Q: How does an antibody grip a site that mixes charged side chains with proline-rich loops, where much of the hydrogen bonding on offer is to backbone? The target is a PilZ domain-containing protein from Acidobacteriota, and the binder is an Fv.

Target: MRSGSQKKRFHRRYPTTGRFSGSQLPLHPSQPKSRAIEGKVRDISDGGFCVIAPHAPETSGLLQGRLLFPRMPAQIPTLVQVRWVEHAPSGPNYRIGLQYVI

Starting Fv: VH: QVQLVQSGAEVKKPGSSVKVSCKASGYTFTGARMSWVRQAPGQGLEYLGYIDPYVGRINYNDKFKGRVTITADKSTSTAYMELSSLRSEDTAVYYCARLVFTIDGEDDFVWGQGTMVTVSS VL: DVVMTQSPLSLPVTLGQPASISCRSSQSLLDYFDNYQLYWFQQRPGQSPRRLIYKASNRASGVPDRFSGSGSGTDFTLKISRVEAEDVGVYYCMQAAHLPFTFGQGTKLEIK

The two are predicted to dock like this:
Amino acid sequence: MRSGSQKKRFHRRYPTTGRFSGSQLPLHPSQPKSRAIEGKVRDISDGGFCVIAPHAPETSGLLQGRLLFPRMPAQIPTLVQVRWVEHAPSGPNYRIGLQYVI
Amino acid sequence: QVQLVQSGAEVKKPGSSVKVSCKASGYTFTGARMSWVRQAPGQGLEYLGYIDPYVGRINYNDKFKGRVTITADKSTSTAYMELSSLRSEDTAVYYCARLVFTIDGEDDFVWGQGTMVTVSS
Amino acid sequence: DVVMTQSPLSLPVTLGQPASISCRSSQSLLDYFDNYQLYWFQQRPGQSPRRLIYKASNRASGVPDRFSGSGSGTDFTLKISRVEAEDVGVYYCMQAAHLPFTFGQGTKLEIK
């Protein structure tokens, strides 16, 4: 067991206290098949972020969601494209690379 | 109430193949991956792999790579595991299992009733 | 593959007495979120496995409170505070920190 010291600074990697809550946008309006993607945010940068989640989206798909941080009262709307999906190196989850579409 | 109902027992000759089905109910089938685990008589449990039916992502235990094929049919909410080139040591009970892992909540594990596959000459 | 080693493999217990089962992994089971990816299952005779403990120390819903899990790193323990007749069966640990997931050999619990 260990306690982390990963909060404090924003200049390279923001701590894992952030959350992403969203869903995959459908490719066709006539068959909206969305998957909820809920996970913890990691490795935030100016171009995007990584999420650790128990469910994987389609690679190259679009996710519409919100970023949530404990010290912020507002949720941050975000639209991101899935750049890659892989198994997390440790644990039963996926690592999901997301790029801001803005 | 999540239920996983598997196909019935099978007796097979060495060198043949078996395909076990697992019909899911009580949840959205594409909402969780489906795993396969086997248990030889008097032995422990051995993980075979999984399929995520939402995206079709599959992972196989390398021990069975080339002999195991895991598939899913979304229209019938049914997962399948096929094992080819059967040997006597493949005699086992084969389970499907919905193993749902969470980040900070309760993990939810549900097992099928098992399918006995006997491989004998 | 991560090797999971259980002891004892056979555990005869007098009804009403405590039982303790050890599980050791060949690698750390700590994940990104400081959870130990170690799970305990119970398999009663003739039945499918059923969940007991998730993430090393958390009792699953519907599991009696006489069951508890503990441990960290590579060393984990399942305890039954007072064994009841219905507890007869085989107990397995499973790790989910590394693919493929792997199980211990099982511990057969019997009433003396």
């Amino acid at each position: 067991m260990r306690s982390g010291s990963q909060k404090k600074r924003f200049h390279r990697r923001y701590p894992t206290t952030g959350r992403f809550s969203g869903s995959q946008l459908p490719l066709h309006p006539s068959q909206p098949k969305s998957r909820a993607i809920e996970g913890k945010v990691r490795d935030i940068s100016d171009g995007g972020f990584c999420v650790i989640a128990p469910h994987a989206p389609e690679t190259s798909g679009l996710l519409q969601g919100r970023l949530l941080f404990p010290r912020m009262p507002a949720q941050i709307p975000t639209l991101v494209q899935v750049r890659w999906v892989e198994h997390a190196p440790s644990g039963p989850n996926y690592r999901i690379g997301l790029q801001y579409v803005i | 109430q999540v239920q996983l109902v598997q196909s019935g027992a099978e007796v097979k000759k060495p060198g043949s193949s078996v395909k076990v089905s697992c019909k899911a109910s009580g949840y959205t089938f594409t909402g969780a991956r489906m795993s396969w685990v086997r248990q030889a008589p008097g032995q422990g449990l051995e993980y075979l792999g999984y399929i995520d039916p939402y995206v079709g992502r599959i992972n196989y235990n390398d021990k069975f790579k080339g002999r195991v094929t895991i598939t899913a049919d979304k229209s019938t909410s049914t997962a399948y595991m096929e094992l080819s080139s059967l040997r006597s040591e493949d005699t086992a009970v084969y389970y499907c299992a919905r193993l749902v892992f969470t980040i900070d909540g309760e993990d939810d594990f549900v097992w099928g009733q098992g399918t006995m596959v006997t491989v004998s000459s | 593959d991560v090797v999971m080693t259980q002891s004892p493999l056979s555990l005869p217990v007098t009804l009403g007495q405590p039982a303790s089962i050890s599980c050791r992994s060949s690698q750390s089971l700590l994940d990104y979120f400081d959870n130990y990816q170690l799970y305990w299952f119970q398999q009663r005779p003739g039945q499918s496995p059923r969940r007991l403990i998730y993430k090393a120390s958390n009792r699953a819903s519907g599991v009696p409170d006489r069951f508890s899990g503990s441990g960290s790193g590579t060393d984990f323990t399942l305890k039954i505070s007072r064994v009841e007749a219905e507890d007869v069966g085989v107990y397995y640990c499973m790790q989910a920190a590394h693919l493929p997931f792997t199980f211990g050999q099982g511990t057969k619990l019997e009433i003396k």

A: Every structure and outcome here is computed, and none is confirmed by experiment. Binder residues carry HC or LC for heavy or light chain; unprefixed residues are the target's. Numbering is sequential along each chain. Each step modifies the incumbent, the best design so far.

Q: Does HC D104→F/LC A97→I make the binder stickier?

A: No, less sticky, the prediction says. HC F104 still lies against R19 but cannot form the aspartate's salt bridge. LC I97 keeps a backbone bond to G91 and touches S90, while LC L30 loses its bond to S90. The missing charge pair may contribute.

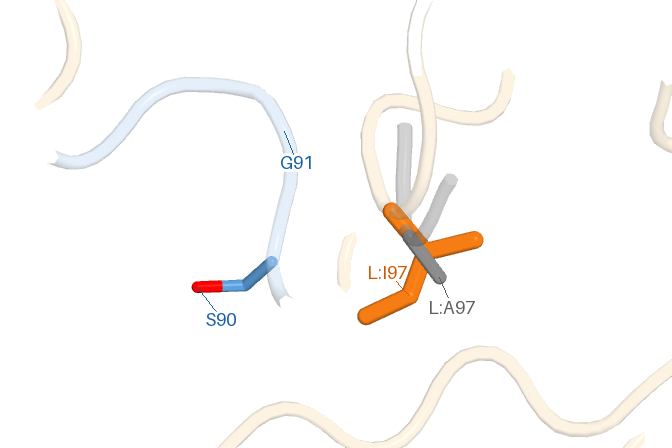
LC A97→I beside S90 and G91, with the old side chain gray, the new one orange and target residues blue. These views use one predicted model apiece and draw its polar contacts as dashes; a bond that most other predictions lack is treated as absent in the text.

Q: Does HC R33→E/LC L30→V undermine what the incumbent does well?

A: No, it is predicted to keep pace, and a tie leaves the incumbent standing. HC E33 trades contacts with P92 and Y94 for a hydrogen bond to H55, perhaps compensating. The bond from LC position 30 to S90 uses backbone and survives.

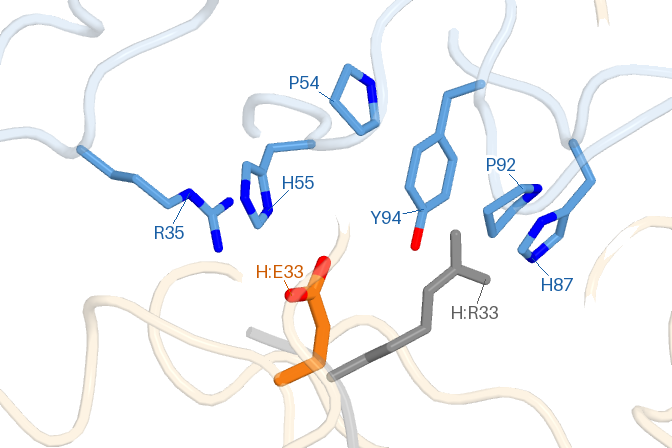
HC R33→E with H55, P92 and Y94.

Q: Should I expect HC G31→D/HC N59→T to leave binding intact, or change it?

A: Expect a change for the better, and both carry forward. HC T59 hydrogen-bonds to H87, which the asparagine only grazed, while HC Y50 loses its own bond there. HC D31, like the glycine, hardly reaches R35 or H55. Neither substitution is tested alone.

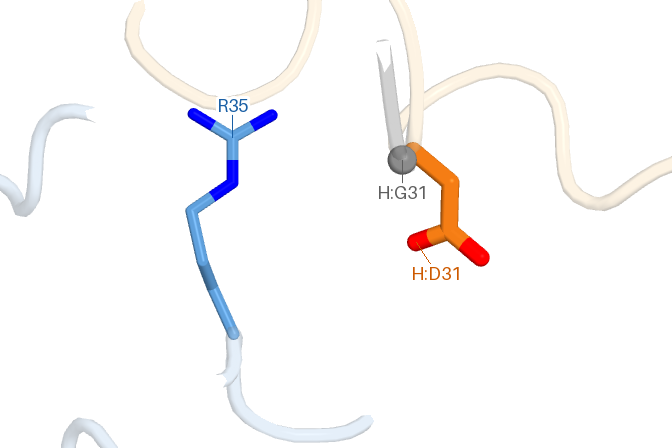
HC G31→D near R35.

Q: Which way does HC R33→S/HC D52→L shift affinity?

A: Steeply downward, by prediction. In the incumbent, HC R33 bonds to the backbone of P54 and P92, and HC D52 pairs with R35. Removing both may leave those polar groups unsatisfied, but the variant has no reliable modelled placement to inspect.

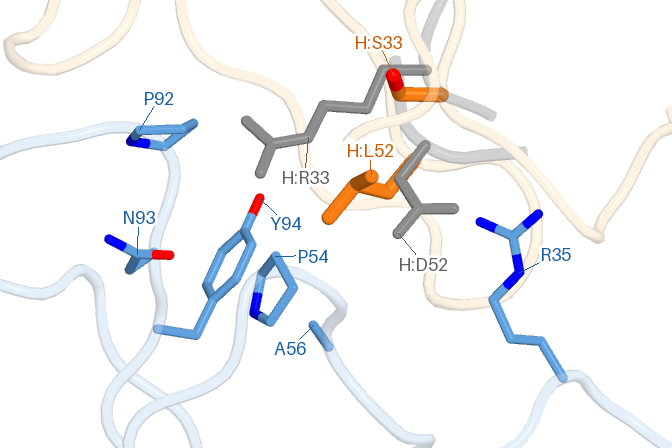
HC R33→S/HC D52→L with R35, P54, P92 and Y94.

Q: Would HC V55→L/HC I103→H be a gain or a loss?

A: A large predicted loss. HC V55 rests against P57 and E58, and HC I103 against G39 and P54. Extra bulk or a polar ring might spoil these fits, though the new arrangement is too uncertain to tell.

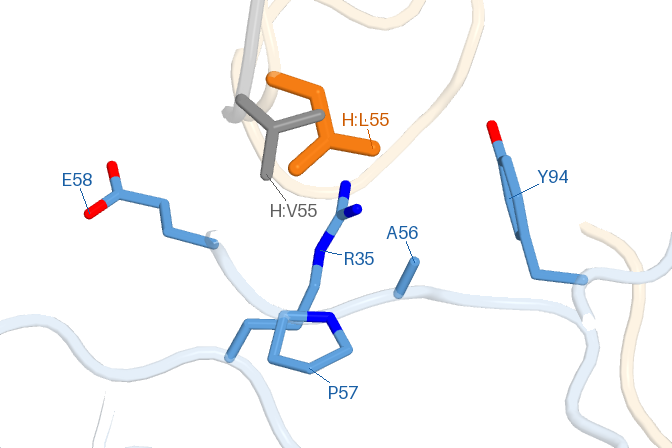
HC V55→L near P57, E58 and Y94.

Q: Is the binder stickier with LC Y32→F/LC F101→Y?

A: No, about equally sticky as modelled. LC F32 keeps R42 and I52, reaches A88 and P89, and bonds to K40 through its backbone. LC Y101 largely lets go of P92, so the effects may cancel.

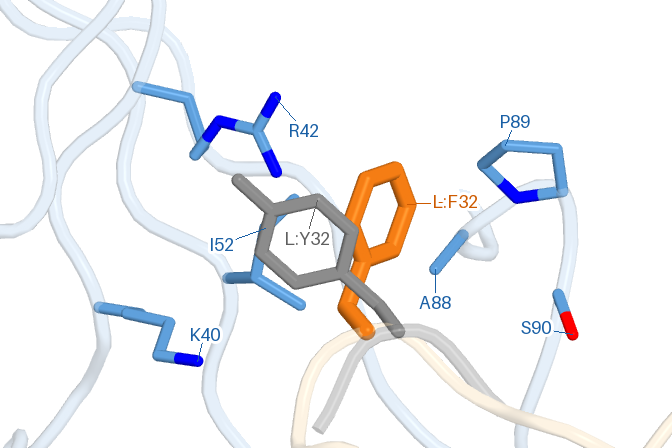
LC Y32→F with K40, R42, I52, A88 and P89.

Q: Does HC R57→T/LC Y32→F undercut the incumbent?

A: No, it is predicted to build on it, and takes its place. The arginine lay against V85 and Y94; the shorter HC T57 meets H87 and hydrogen-bonds to Y94, as HC D52 now does too. LC F32 again engages K40. A better polar fit around Y94 is plausible, though credit belongs to the pair.

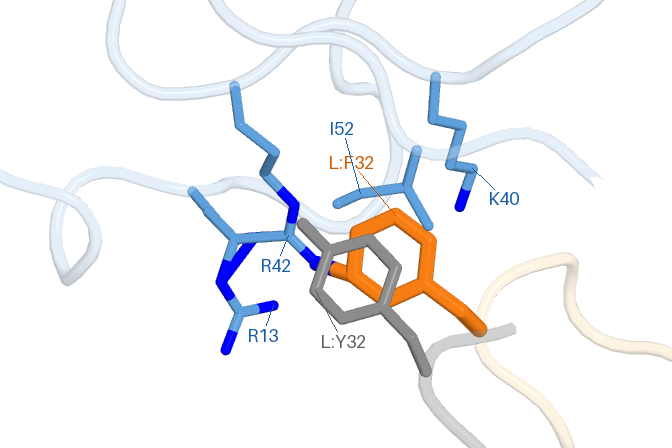
LC Y32→F beside K40, R42 and I52.

Q: Should HC T30→S/LC A97→L leave binding intact?

A: Intact, as computed, so neither is kept. HC S30 loses a backbone bond to R35 at little apparent cost. LC position 97 only skims S90, G91 and P92 with either side chain.

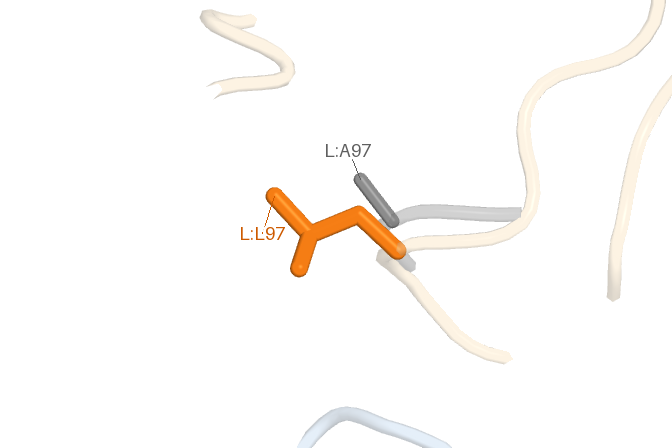
LC A97→L, with no target residue close enough to draw.

Q: Predict how HC Y54→M/LC D34→Y shifts affinity.

A: Neither way; expected affinity is about unchanged. HC M54 keeps P57 and E58 but releases R35, and LC Y34 forfeits a salt bridge to K40. New contacts from HC D31 to S34 and R35 may offset this.

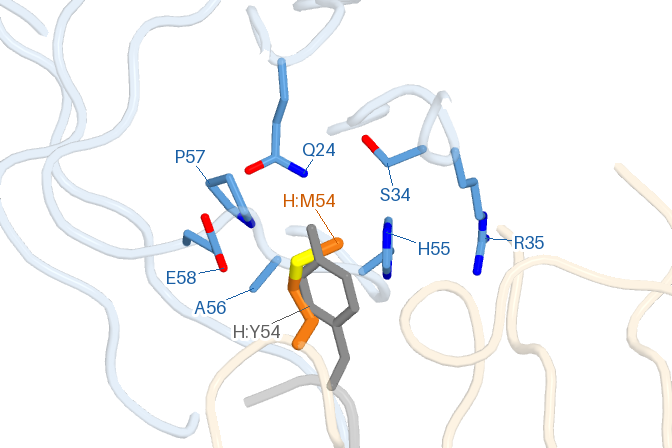
HC Y54→M near R35, P57 and E58.

Q: Is HC R33→Y/HC Y54→V a gain or a loss?

A: Neither, by prediction. HC Y33 keeps the bond to P54's backbone, drops the one to P92, and lays its ring against H55, P92 and Y94. HC V54 touches A56 and E58, giving up R35 and P57.

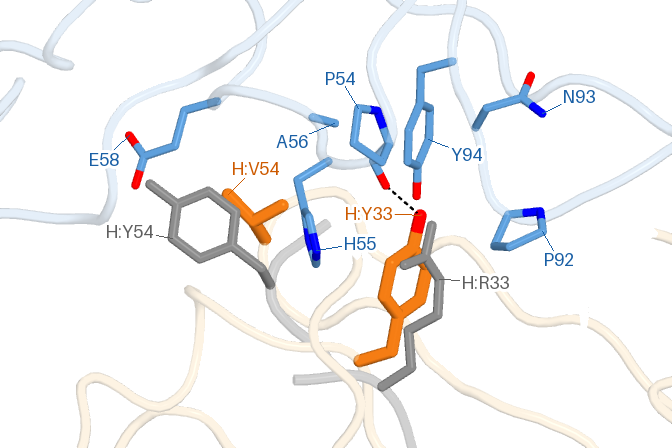
HC R33→Y/HC Y54→V with P54, H55, A56, E58 and P92.

Q: Does HC R33→Y/HC Y54→R make it stickier?

A: Yes, stickier in the prediction, and this becomes the incumbent. HC Y33 again covers H55 and P92. HC R54 leaves R35, retains P57 and E58, and adds a hydrogen bond to A56's backbone. Only arginine versus valine separates this from the previous step, so its reach and hydrogen-bond donors probably matter.

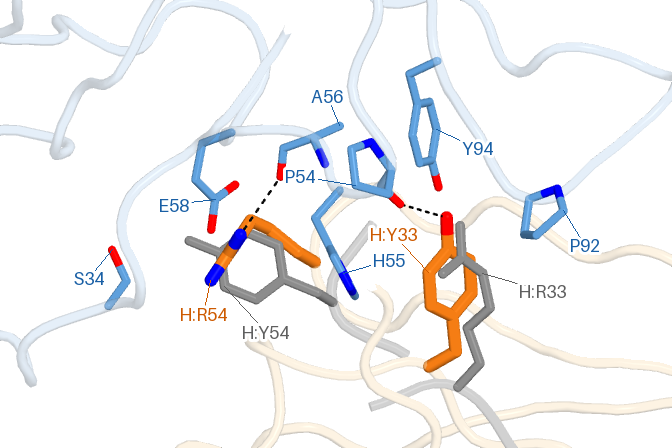
HC R33→Y/HC Y54→R with P54, H55, A56, E58 and P92.

Q: Does HC R54→S/HC T57→R undermine that incumbent?

A: Yes, it undermines predicted binding. HC S54 still bonds to A56 but no longer covers P57 and E58. HC R57 swaps the Y94 hydrogen bond for bonds to H87 and P92, both of which HC Y50 loses. The long arginine may be displacing a useful neighbour.

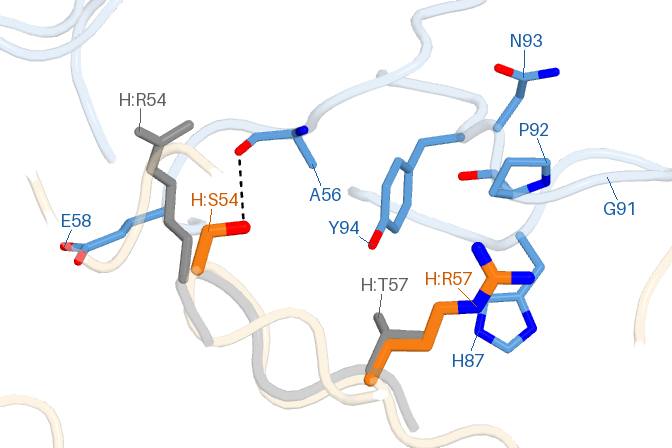
HC R54→S/HC T57→R with A56, E58, H87, P92 and Y94.

Q: Should I expect HC D52→S/HC I103→L to change binding?

A: Yes, expect it to be much worse. HC S52 loses the hydrogen bond to Y94, and so does HC T57. HC L103 touches the same residues as the isoleucine, but HC D104 now sits near the like-charged E38. Both disturbances could contribute.

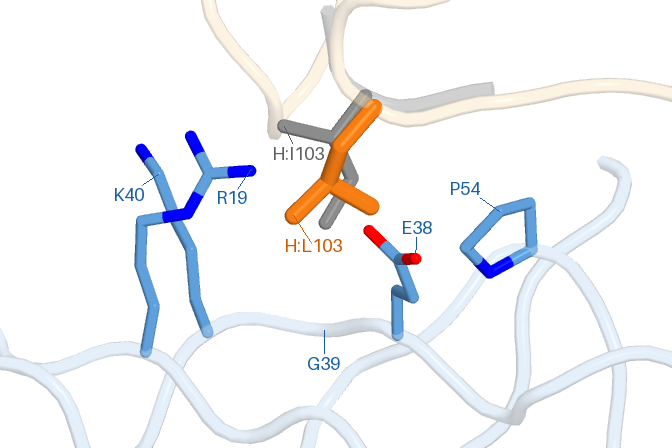
HC I103→L with R19, E38, G39 and P54.

Q: In which direction does HC T57→R/HC F101→P move affinity?

A: Downward; predicted affinity drops sharply. HC R57 touches Y94 without the threonine's hydrogen bond, and HC Y50 again loses H87 and P92. HC P101 keeps the backbone bond to H55 but abandons P92, so lost aromatic cover there may be part of the cost.

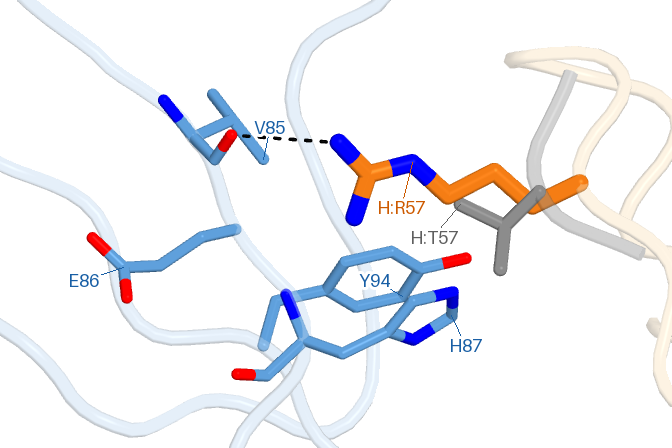
HC T57→R near H87 and Y94.

Q: Would binding gain or lose from HC D52→L/LC F32→V?

A: It is predicted to lose. HC L52 touches Y94, but its side chain cannot accept a hydrogen bond. LC V32 retains only I52, apparently too small to span K40 and R42 as the ring does.

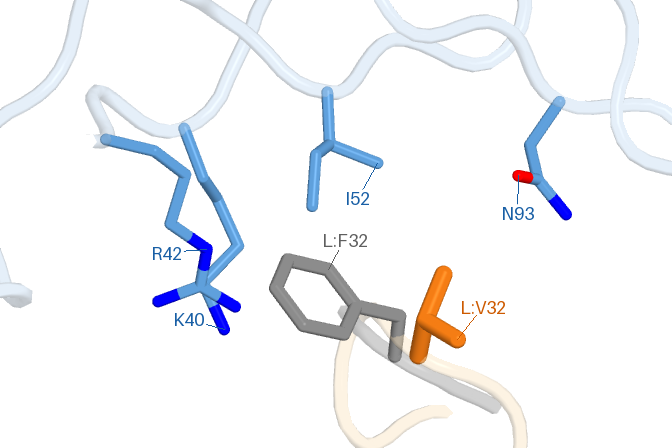
LC F32→V with K40, R42 and I52.

Q: Does HC D31→N/HC R54→S give a stickier binder?

A: No, a less sticky one as modelled. HC N31 still bonds to R35 but leaves S34. HC S54 keeps only E58, losing A56 and P57, which again suggests that reach matters without isolating it.

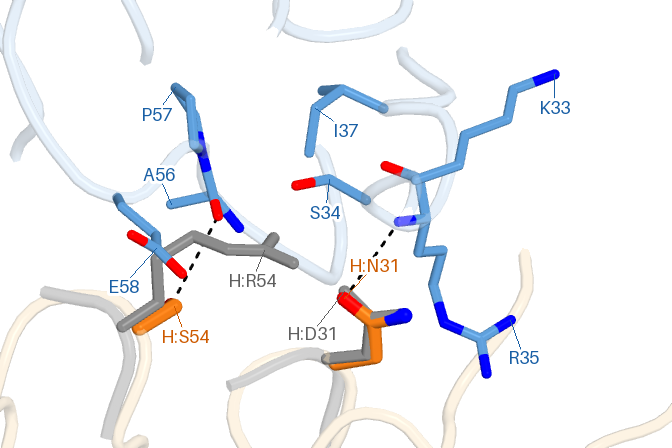
HC D31→N/HC R54→S with S34, R35, A56, P57 and E58.

Q: Does HC Y33→R/LC L99→G erode the incumbent's strengths?

A: Yes, computed binding weakens. HC R33 bonds to the backbone of P54 and P92 but gives up H55. LC G99 loses the leucine's hold on S90 and G91, including a backbone bond, perhaps because glycine loosens the loop.

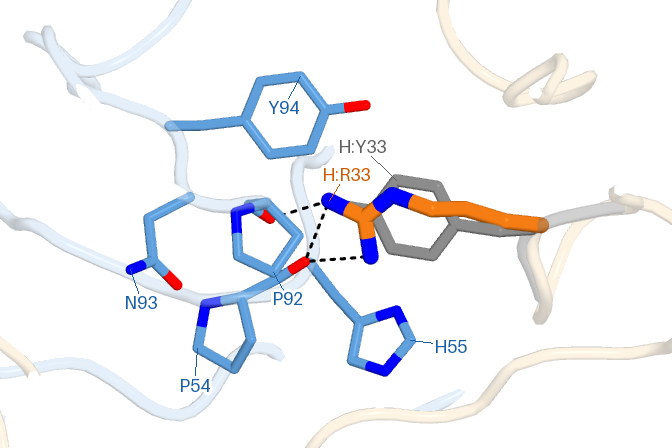
HC Y33→R near P54, H55, P92 and Y94.

Q: Would HC Y33→G/HC M34→I leave binding intact, or change it?

A: Change it, greatly for the worse by prediction. HC G33 loses the tyrosine's contacts with P54, H55 and P92. HC position 34 has no consistent target contact either way, so the missing ring is the likelier cause, though an indirect effect remains possible.

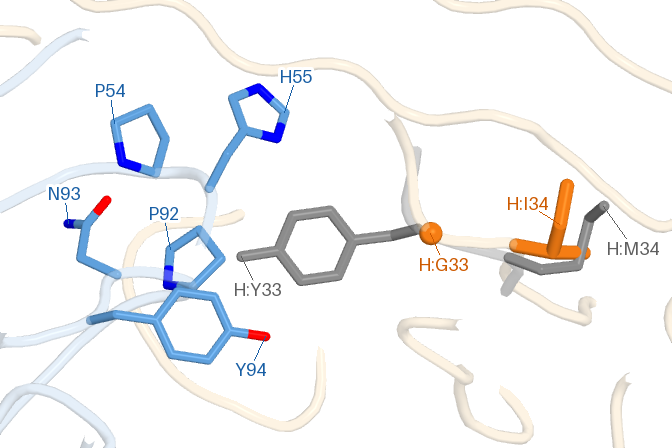
HC Y33→G/HC M34→I with P54, H55 and P92.

Q: Which variant ranks highest overall?

A: The one carrying HC G31→D/R33→Y/Y54→R/R57→T/N59→T and LC Y32→F. Its predicted binding is far better than the start's, and its interface is modelled with confidence.

Final Fv: VH: QVQLVQSGAEVKKPGSSVKVSCKASGYTFTDAYMSWVRQAPGQGLEYLGYIDPRVGTITYNDKFKGRVTITADKSTSTAYMELSSLRSEDTAVYYCARLVFTIDGEDDFVWGQGTMVTVSS VL: DVVMTQSPLSLPVTLGQPASISCRSSQSLLDFFDNYQLYWFQQRPGQSPRRLIYKASNRASGVPDRFSGSGSGTDFTLKISRVEAEDVGVYYCMQAAHLPFTFGQGTKLEIK

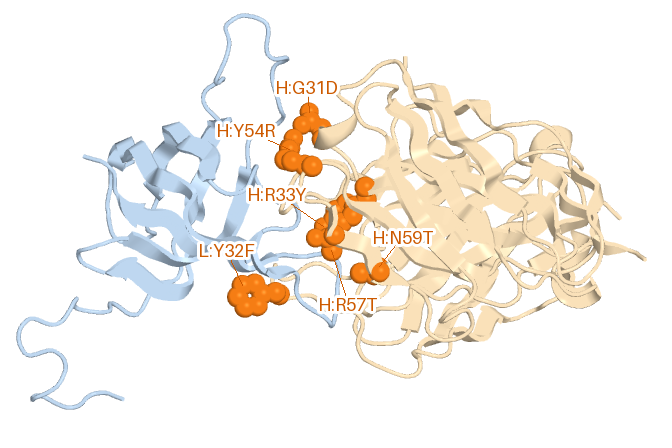
The whole final complex, target pale blue and binder pale orange, with side chains that differ from the start as orange spheres.

Q: So what does this target want from a binder?

A: The predictions favor aromatic rings around P92, from HC Y33, HC Y50, HC F101 and LC F101, and short hydrogen-bonding partners for Y94, from HC D52 and HC T57. They favor a long donor, HC R54, reaching A56's backbone across P57 and E58, with HC D31 against S34 and R35. LC F32 and LC F33 cover K40 and I52, LC L99 holds S90 and G91, and HC I103 fits against G39 and P54 while HC D104 pairs with R19.

Because the substitutions come in pairs, most single-position preferences are inferences. With that caution, the predictions argue against tiny residues at HC 33, HC 54 or LC 99, against removing the acids at HC 52 or HC 104, and against arginine at HC 57, proline at HC 101 or reshaping HC I103.